# Reading the interface of a minibinder against an HI0074 family protein

The starting design is an 84-residue minibinder that lays two helices against a mostly helical surface of its target, a bacterial nucleotidyltransferase substrate binding protein of the HI0074 family. All structures and binding effects described here are computed, and none is measured.

Target sequence: MKEVLNKRLEKLKAHYKALKDYHDFIIKLGNIYEPFEFSALSLEERAVLEAYLKRFSSVQDYLGAKIFPLLLDVKGIPYKKMSEVLSLMEKEEIINLEEWIEFRNVRNELEHDYPDEIKQALEDLKFCVENFEKIEEIIKKVFEYVS

Starting binder sequence: MSKDVENIVSYQLWNISGELAKLKEKGKATRETLEETADMLLGGLMPNFVQGLYNDGELTKELPEEIKEEVKKEAKKLIEETLS

A model of the two together, with the target as the first chain:
């Protein structure tokens, strides 16, 4: 169990590093959240935005499916379903549940495949970029919880 | 089915439940709309996310058919619960 935890924490660090590298690149682009400004971006710049969105969703899923239940397992805390896991994460102050639900809502919007709805895609991108620090804090709290 | 697989399935069902709950809150929850919504999520990027979690970040492993079937089975239960 501790070996599995250490392995997953290393993977979480890798997820975080990738997310942060993309975030650092994106914030240098300035205000790109309008269709005109977005259309002026290079192919490389747009590729990084897509990678960031994918990674933002992947980090959420990794935290929810692989990390949060394992934190409870290591502490010997029982649970039956994911809603209980997330309520316990809020009780331990690792997440704010309303905030986590907002992250799910945006993650699900990204799943809708917006090839022709650029304004909605840019709103979702803006949300993910603006909430990077909240993901960072959650990851920090995960490491504090197991230290 | 391992606990890791159960947790992967459970988290994806939690993601799906959010979309079904929105339909219910808007008074738009019918069997047809819930099934269409679940099918869209299950047919879209969700299999790729489940596969990524199963592979632990490696994209070369095939997602076991039993996991795909379990997600579909549990999504049907979630639709019934939402309609009740």
């Amino acid at each position: 169990m501790k070996e599995v935890l250490n392995k997953r924490l290393e993977k979480l660090k890798a997820h975080y590093k990738a997310l942060k590298d993309y975030h650092d690149f994106i914030i240098k682009l300035g205000n790109i959240y309008e269709p005109f400004e977005f259309s002026a971006l290079s192919l490389e710049e747009r590729a990084v935005l897509e990678a960031y969105l994918k990674r933002f969703s992947s980090v959420q899923d990794y935290l929810g499916a692989k990390i949060f239940p394992l934190l409870l397992d290591v502490k010997g805390i029982p649970y039956k379903k994911m809603s209980e896991v997330l309520s316990l994460m809020e009780k331990e102050e690792i997440i704010n549940l309303e905030e986590w639900i907002e992250f799910r809502n945006v993650r699900n919007e990204l799943e809708h495949d917006y090839p022709d709805e650029i304004k909605q895609a840019l709103e979702d991108l803006k949300f993910c970029v603006e909430n990077f620090e909240k993901i960072e804090e959650i990851i920090k709290k995960v490491f504090e919880y197991v230290s | 089915m391992s606990k890791d697989v159960e947790n992967i399935v459970s988290y994806q069902l939690w993601n799906i439940s959010g979309e079904l709950a929105k339909l219910k809150e808007k008074g738009k929850a019918t069997r047809e709309t819930l099934e269409e919504t679940a099918d869209m999520l299950l047919g879209g990027l969700m299999p790729n996310f489940v596969q990524g979690l199963y592979n632990d970040g490696e994209l070369t492993k095939e997602l076991p058919e039993e996991i795909k079937e379990e997600v579909k089975k549990e999504a049907k239960k979630l639709i019934e619960e939402t309609l009740s």

On the binder's first helix, Y11 rests on target D61, G64, A65 and M82, while W14 nestles among target M82, L86, W100, I101 and R104. Binder K3 and D4 form salt bridges with target D73 and R8, respectively. On the second helix, F49 lies against target S57, R107 and E111, and L53 against target D61, Y62 and A65.

Each candidate mutates the parent sequence, meaning the best binder so far, and is compared with it.

## 1. Positions 14 and 56

After W to V at position 14 and D to E at position 56, does the binder attach better?

Prediction: No, it attaches far less well.

The tryptophan spans five target residues, whereas valine reaches only M82. Binder E56 rests on target K11 but lacks the aspartate's hydrogen bonds to K11 and Y62. Losing the large ring probably matters, though the two mutations are not separated.

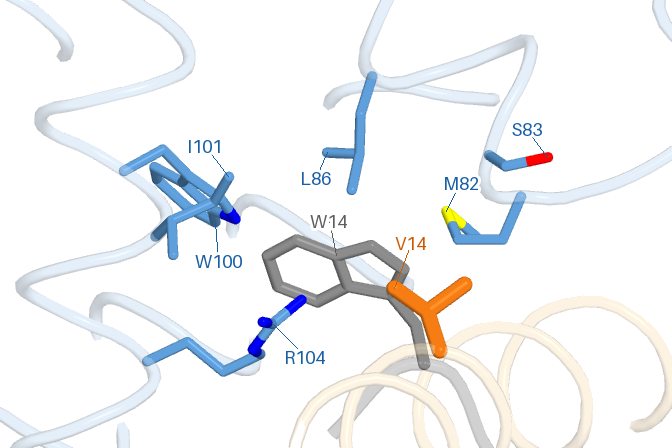
W to V at position 14 near target M82, W100 and R104, with the old side chain gray, the new one orange and target residues blue. In every panel, a dashed line is a polar contact in that particular model; the text follows the consensus of the predictions, so the two can differ.

## 2. Positions 10 and 17

Is S to V at position 10, with S to Y at position 17, affinity-enhancing, affinity-reducing or affinity-neutral?

Prediction: Strongly affinity-reducing.

In the parent sequence, S10 hydrogen-bonds to the backbone of target M82, and S17 just grazes target R104. Valine has no hydroxyl to offer, and tyrosine needs much more room. The candidate has no reliable modelled placement, so either explanation remains a guess.

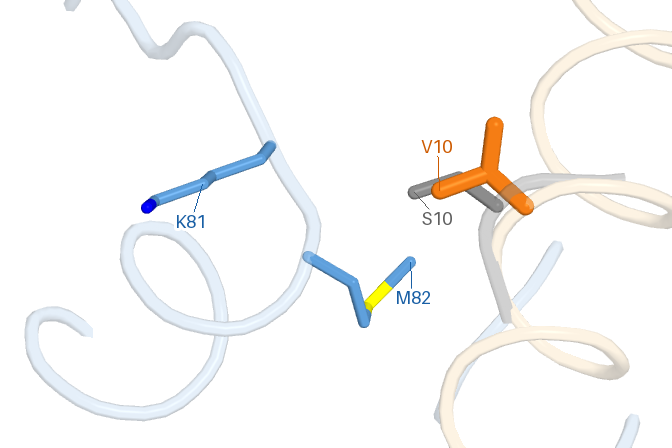
S to V at position 10 beside target K81 and M82.

## 3. Position 7

How does N to F at position 7 change binding?

Prediction: It erodes binding.

The asparagine touches target P69 and hydrogen-bonds to Y79. Phenylalanine covers both, plus M82, but cannot make that bond, and binder S10 loses its bond to the target M82 backbone. The added surface apparently fails to repay these polar contacts.

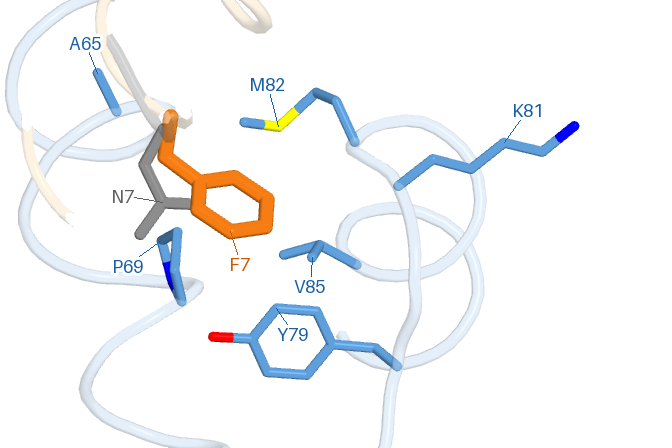
N to F at position 7 among target P69, Y79 and M82.

## 4. Positions 11 and 53

Would Y to W at position 11 and L to I at position 53 make the binder hold on any differently?

Prediction: No, essentially no differently.

Binder W11 keeps the tyrosine's packing partners and hydrogen-bonds to target D61 instead of W100. Binder I53 stays on target D61 and A65, exchanging Y62 for K66. Both mutations conserve side-chain character, which may explain the tolerance. Neither is carried forward.

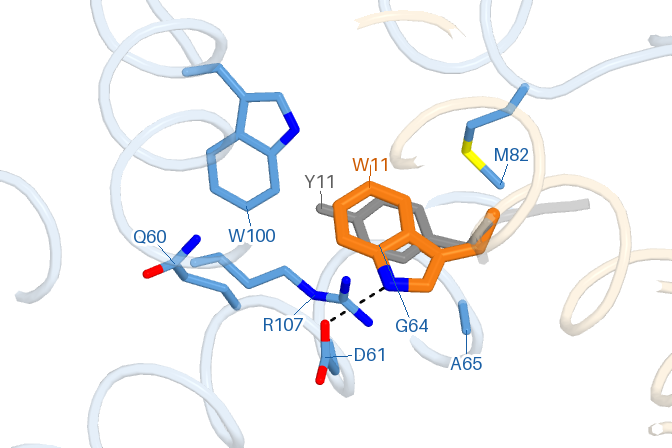
Y to W at position 11 among target D61, A65, M82 and W100.

## 5. Positions 45 and 53

With L to F at position 45 and L to D at position 53, does the binder attach better?

Prediction: Yes, it attaches better.

Binder D53 leaves target D61 and A65, stays against Y62, and gains a salt bridge to K11 and a hydrogen bond to H15. F45 gives up the leucine's contacts with target E111 and only brushes the surface. Elsewhere, binder D56 pairs with target R8 and binder F49 meets target D61. Neither mutation can be credited alone, and both enter the parent sequence.

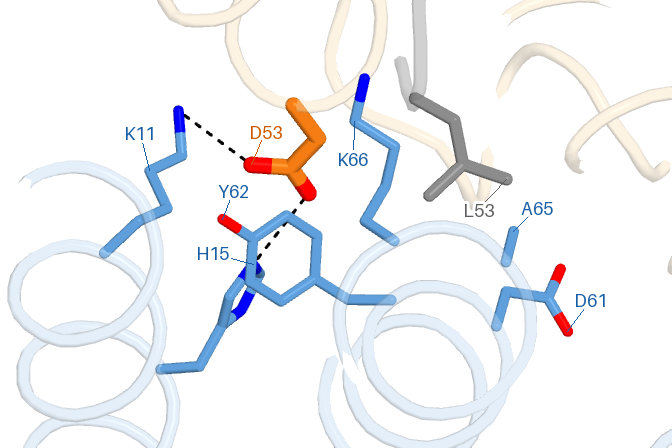
L to D at position 53 near target K11, H15 and Y62.

## 6. Positions 11 and 17

How would you categorise the effect on affinity of Y to D at position 11 plus S to N at position 17?

Prediction: Strongly affinity-reducing.

Binder D11 finds a salt bridge with target R104, but sheds most of the ring's packing and puts negative charge beside target D61. Binder N17 makes no lasting contact. Lost packing and repulsion are the likely costs.

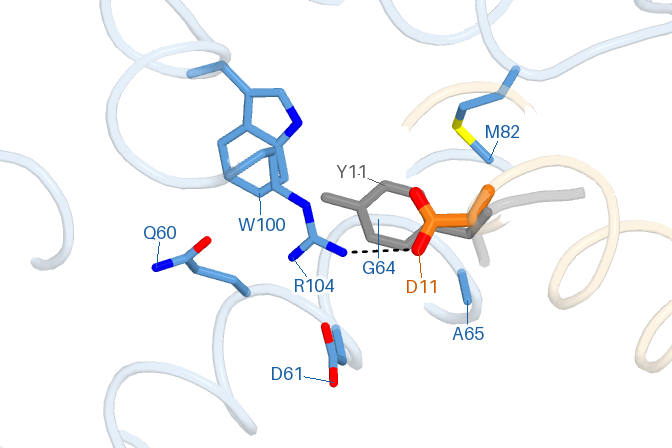
Y to D at position 11 near target D61, M82 and R104.

## 7. Positions 4 and 22

What do D to E at position 4 and K to V at position 22 do to binding?

Prediction: They erode it.

Either acid at position 4 pairs with target R8, and either residue at 22 hardly reaches target N105, so the local contacts explain little. Farther away, binder W14 loses a hydrogen bond to target R104, and binder N48 loses those to target S58 and E111.

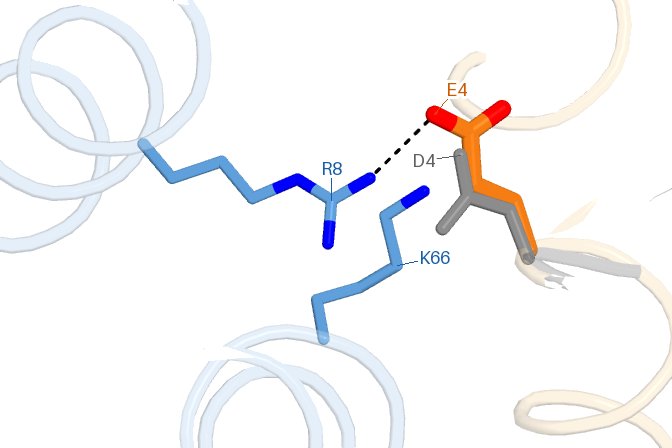
D to E at position 4 beside target R8 and K66.

## 8. Position 22

Would K to N at position 22 leave the candidate binding any differently from the parent sequence?

Prediction: Yes, more weakly.

Asparagine forms a hydrogen bond to target N105, which the lysine only skims. However, binder N48 loses its bonds to target S58 and E111, and binder D53 its bond to target H15. These distant losses may outweigh the local gain.

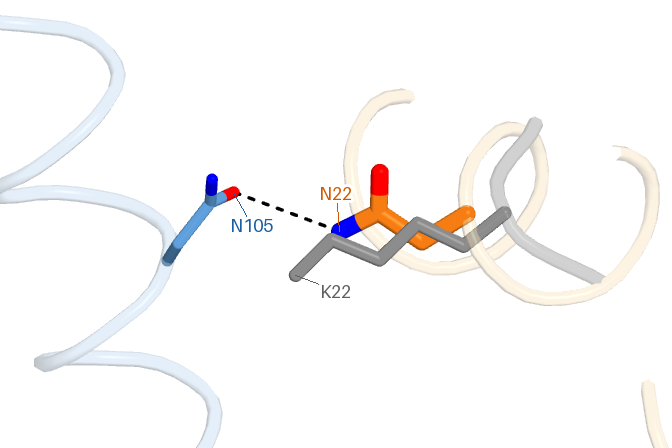
K to N at position 22 beside target N105.

## 9. Position 41

Does L to R at position 41 help the binder attach?

Prediction: No, it attaches less well.

Leucine lies against target N108 and E111, and arginine hydrogen-bonds to their backbone. Binder N48 and D53 lose the same bonds as in the previous candidate, suggesting that the longer, charged side chain unsettles the second helix.

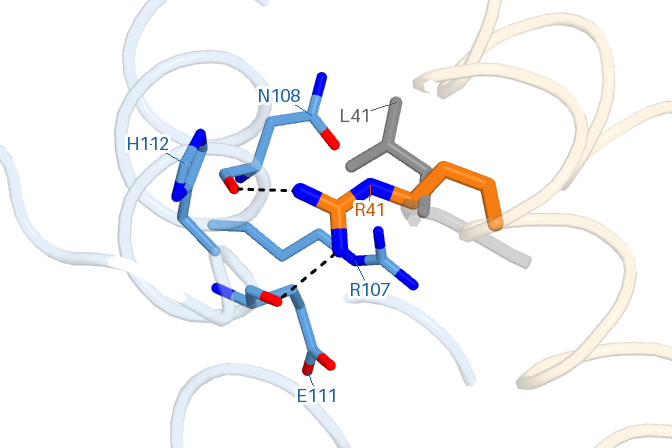
L to R at position 41 near target N108 and E111.

## 10. Positions 8 and 41

Is I to L at position 8, with L to E at position 41, affinity-enhancing, affinity-reducing or affinity-neutral?

Prediction: Affinity-reducing.

Binder L8 loses the isoleucine's contact with target K66. Binder E41 hydrogen-bonds to target H112 but sits near E111, where like charges probably repel. Either mutation could contribute.

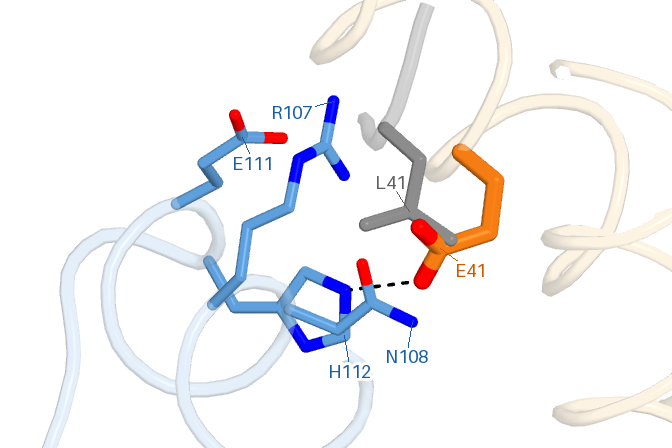
L to E at position 41 near target E111 and H112.

## 11. Positions 15 and 53

How do N to E at position 15 and D to Y at position 53 change binding?

Prediction: They erode it severely.

Binder E15 pairs with target R107 but also approaches the acidic D61. Binder Y53 leans on target H15, giving up the aspartate's hydrogen bond there and its salt bridge to K11. A new ion pair seems insufficient when it brings repulsion and another pair is lost.

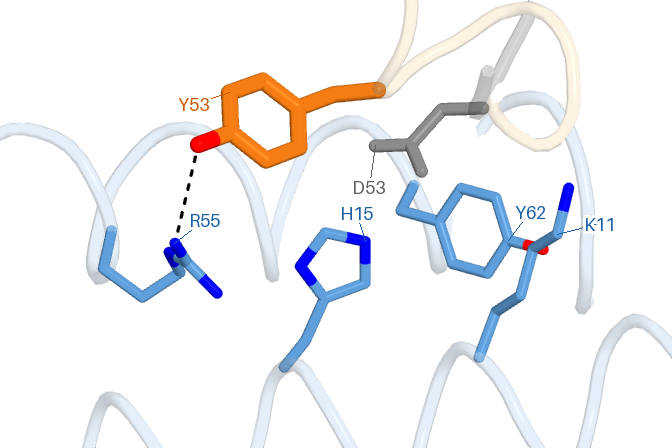
D to Y at position 53 near target K11, H15 and Y62.

## 12. Position 48

Would the binder hold the target any differently with N to T at position 48?

Prediction: Yes, more weakly.

The asparagine makes hydrogen bonds with target K54, S58 and E111, while threonine merely touches S58. Its short, branched side chain probably cannot bridge the partners that the amide reaches.

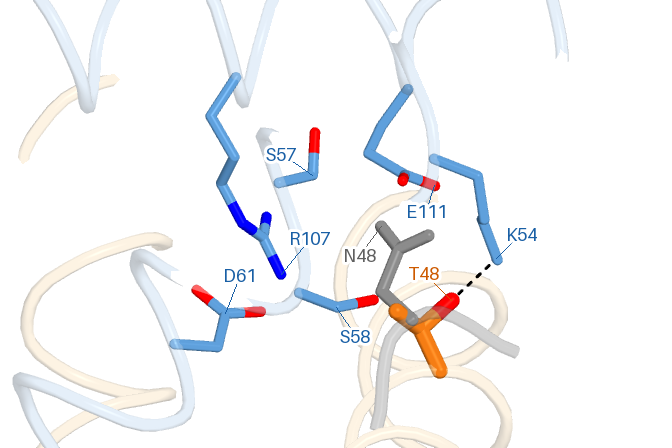
N to T at position 48 among target K54, S58 and E111.

## 13. Positions 10 and 14

After S to D at position 10 and W to D at position 14, does the binder attach better?

Prediction: No, it attaches less well.

Binder D10 touches target K81 instead of bonding to the M82 backbone. Binder D14 gains a salt bridge to target R104 but abandons L86, W100 and I101. Charge looks like a poor substitute for covering this hydrophobic patch.

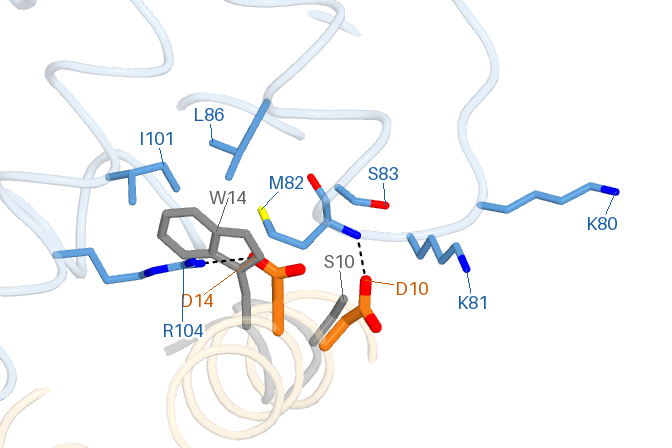
W to D at position 14 and S to D at position 10 near target K81, M82 and R104.

## 14. Positions 20 and 47

How would you categorise the effect on affinity of L to F at position 20 plus P to K at position 47?

Prediction: Affinity-enhancing.

Position 20 has no steady hold on the target before or after, and K47 loses the proline's backbone hydrogen bond to target K54, so neither site explains the gain directly. Binder N15 and F45 both gain contact with target D61. Removing a proline may steady the helix, but that effect is not isolated. Both mutations join the parent sequence.

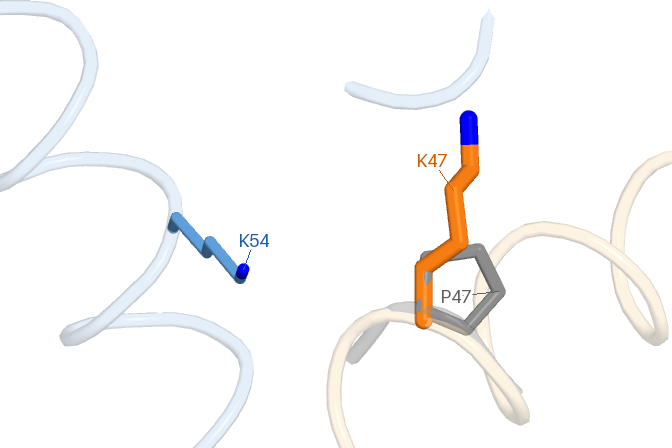
P to K at position 47 beside target K54.

## 15. Positions 11 and 40

What do Y to L at position 11 and M to Y at position 40 do to binding?

Prediction: They erode it sharply.

Binder L11 retains the tyrosine's packing partners but not its hydrogen bond to target W100. Y40, like the methionine, lies on target E111 and H112. Elsewhere, binder D53 loses its salt bridge to target K11. These modest differences only partly explain so large a drop.

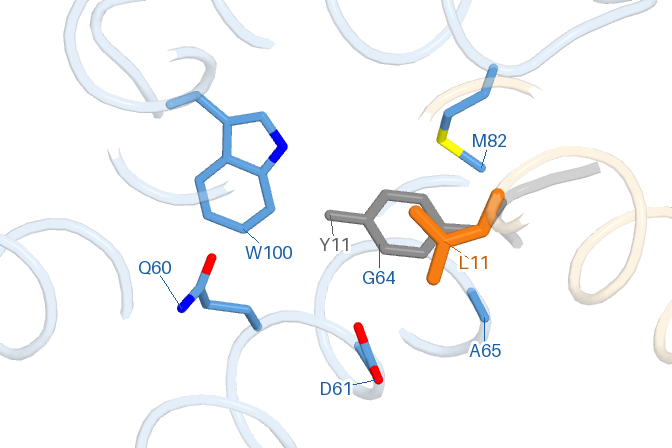
Y to L at position 11 among target D61, M82 and W100.

## 16. Position 53

Would D to L at position 53 leave the candidate binding any differently from the parent sequence?

Prediction: Yes, more strongly.

Leucine trades the polar bonds to target K11 and H15 for packing against Y62 and K66. Binder K3 and N7 also settle against target D73 and Y79. Leucine is carried forward, restoring the starting residue. This hints that candidate 5 owes its gain to F45, although the surrounding sequence now differs.

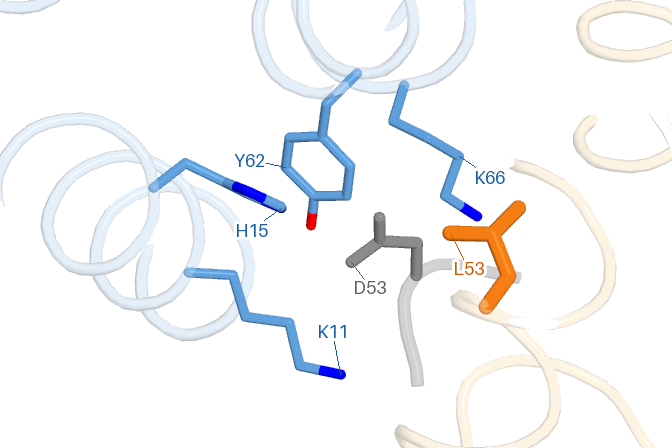
D to L at position 53 near target K11, H15, Y62 and K66.

## 17. Positions 4 and 58

With D to H at position 4 and E to R at position 58, does the binder attach better?

Prediction: No, it attaches far less well.

In the parent sequence, D4 pairs with target R8, while the loop residue E58 pairs with target K11 and K66 and hydrogen-bonds to Y62. The candidate cannot be placed with confidence. Removing two acids and facing this basic patch with arginine is a plausible cause.

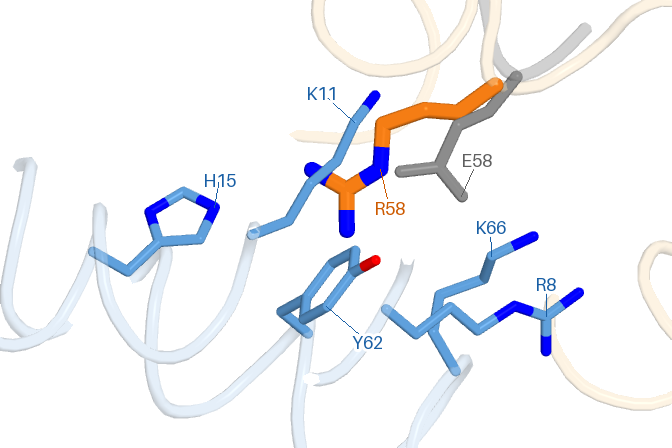
E to R at position 58, with the candidate laid onto the parent sequence's pose, near target K11, Y62 and K66.

## 18. Positions 4 and 58

Is D to E at position 4, with E to A at position 58, affinity-enhancing, affinity-reducing or affinity-neutral?

Prediction: Strongly affinity-reducing.

Binder E4 keeps the salt bridge to target R8 and adds one to K66, but A58 loses all the glutamate's contacts. That points toward position 58, though E4 also appears in the unfavorable candidate 7 and may share the cost.

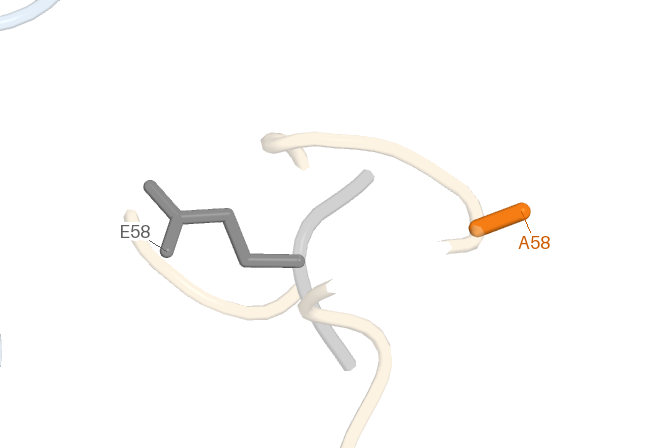
E to A at position 58, with the old binder laid onto the new pose.

## 19. Positions 4 and 11

How do D to T at position 4 and Y to A at position 11 change binding?

Prediction: They erode it.

Threonine cannot keep the salt bridge to target R8. Alanine touches only target A65, leaving D61, G64 and M82, which the tyrosine covers. Both losses may count.

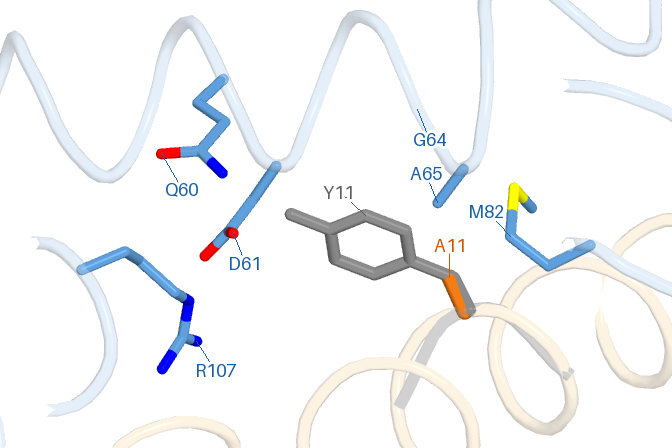
Y to A at position 11 near target D61, G64, A65 and M82.

## The best design

Candidate 16 ranks highest, far above the start, and its predicted interface is confident. It differs from the start by L to F at position 20, L to F at position 45 and P to K at position 47. None of these is a main contact in the final model, so their benefit may be indirect.

Final binder sequence: MSKDVENIVSYQLWNISGEFAKLKEKGKATRETLEETADMLLGGFMKNFVQGLYNDGELTKELPEEIKEEVKKEAKKLIEETLS

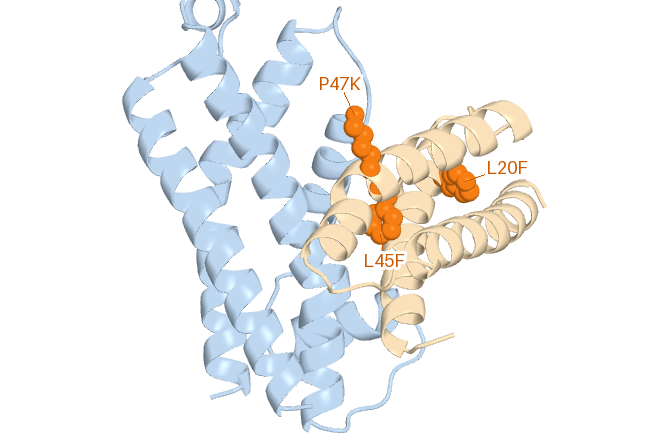
The whole final complex, with the target pale blue, the binder pale orange and side chains that differ from the start as orange spheres.

## What this target wants from a binder

On the first helix, the predictions favor two large aromatics: tryptophan at binder position 14 over target M82, L86, W100 and I101, and tyrosine at 11, where tryptophan also seems tolerated. Around them, they favor the small polar N7 and S10, which hydrogen-bond to target Y79 and M82, and keeping N15 and K22.

On the second helix, they favor leucine at 41 and 53 and asparagine at 48, with F49 covering target D61, Y62 and A65. Acids at binder positions 4 and 58 appear to suit the basic patch of target R8, K11 and K66, although that evidence comes from paired mutations.

The predictions argue against shrinking the aromatic anchors, adding acids beside target D61 or E111, and removing or reversing the charge at binder position 58. They also favor judging the interface as a whole, since a new hydrogen bond or salt bridge often comes with losses elsewhere.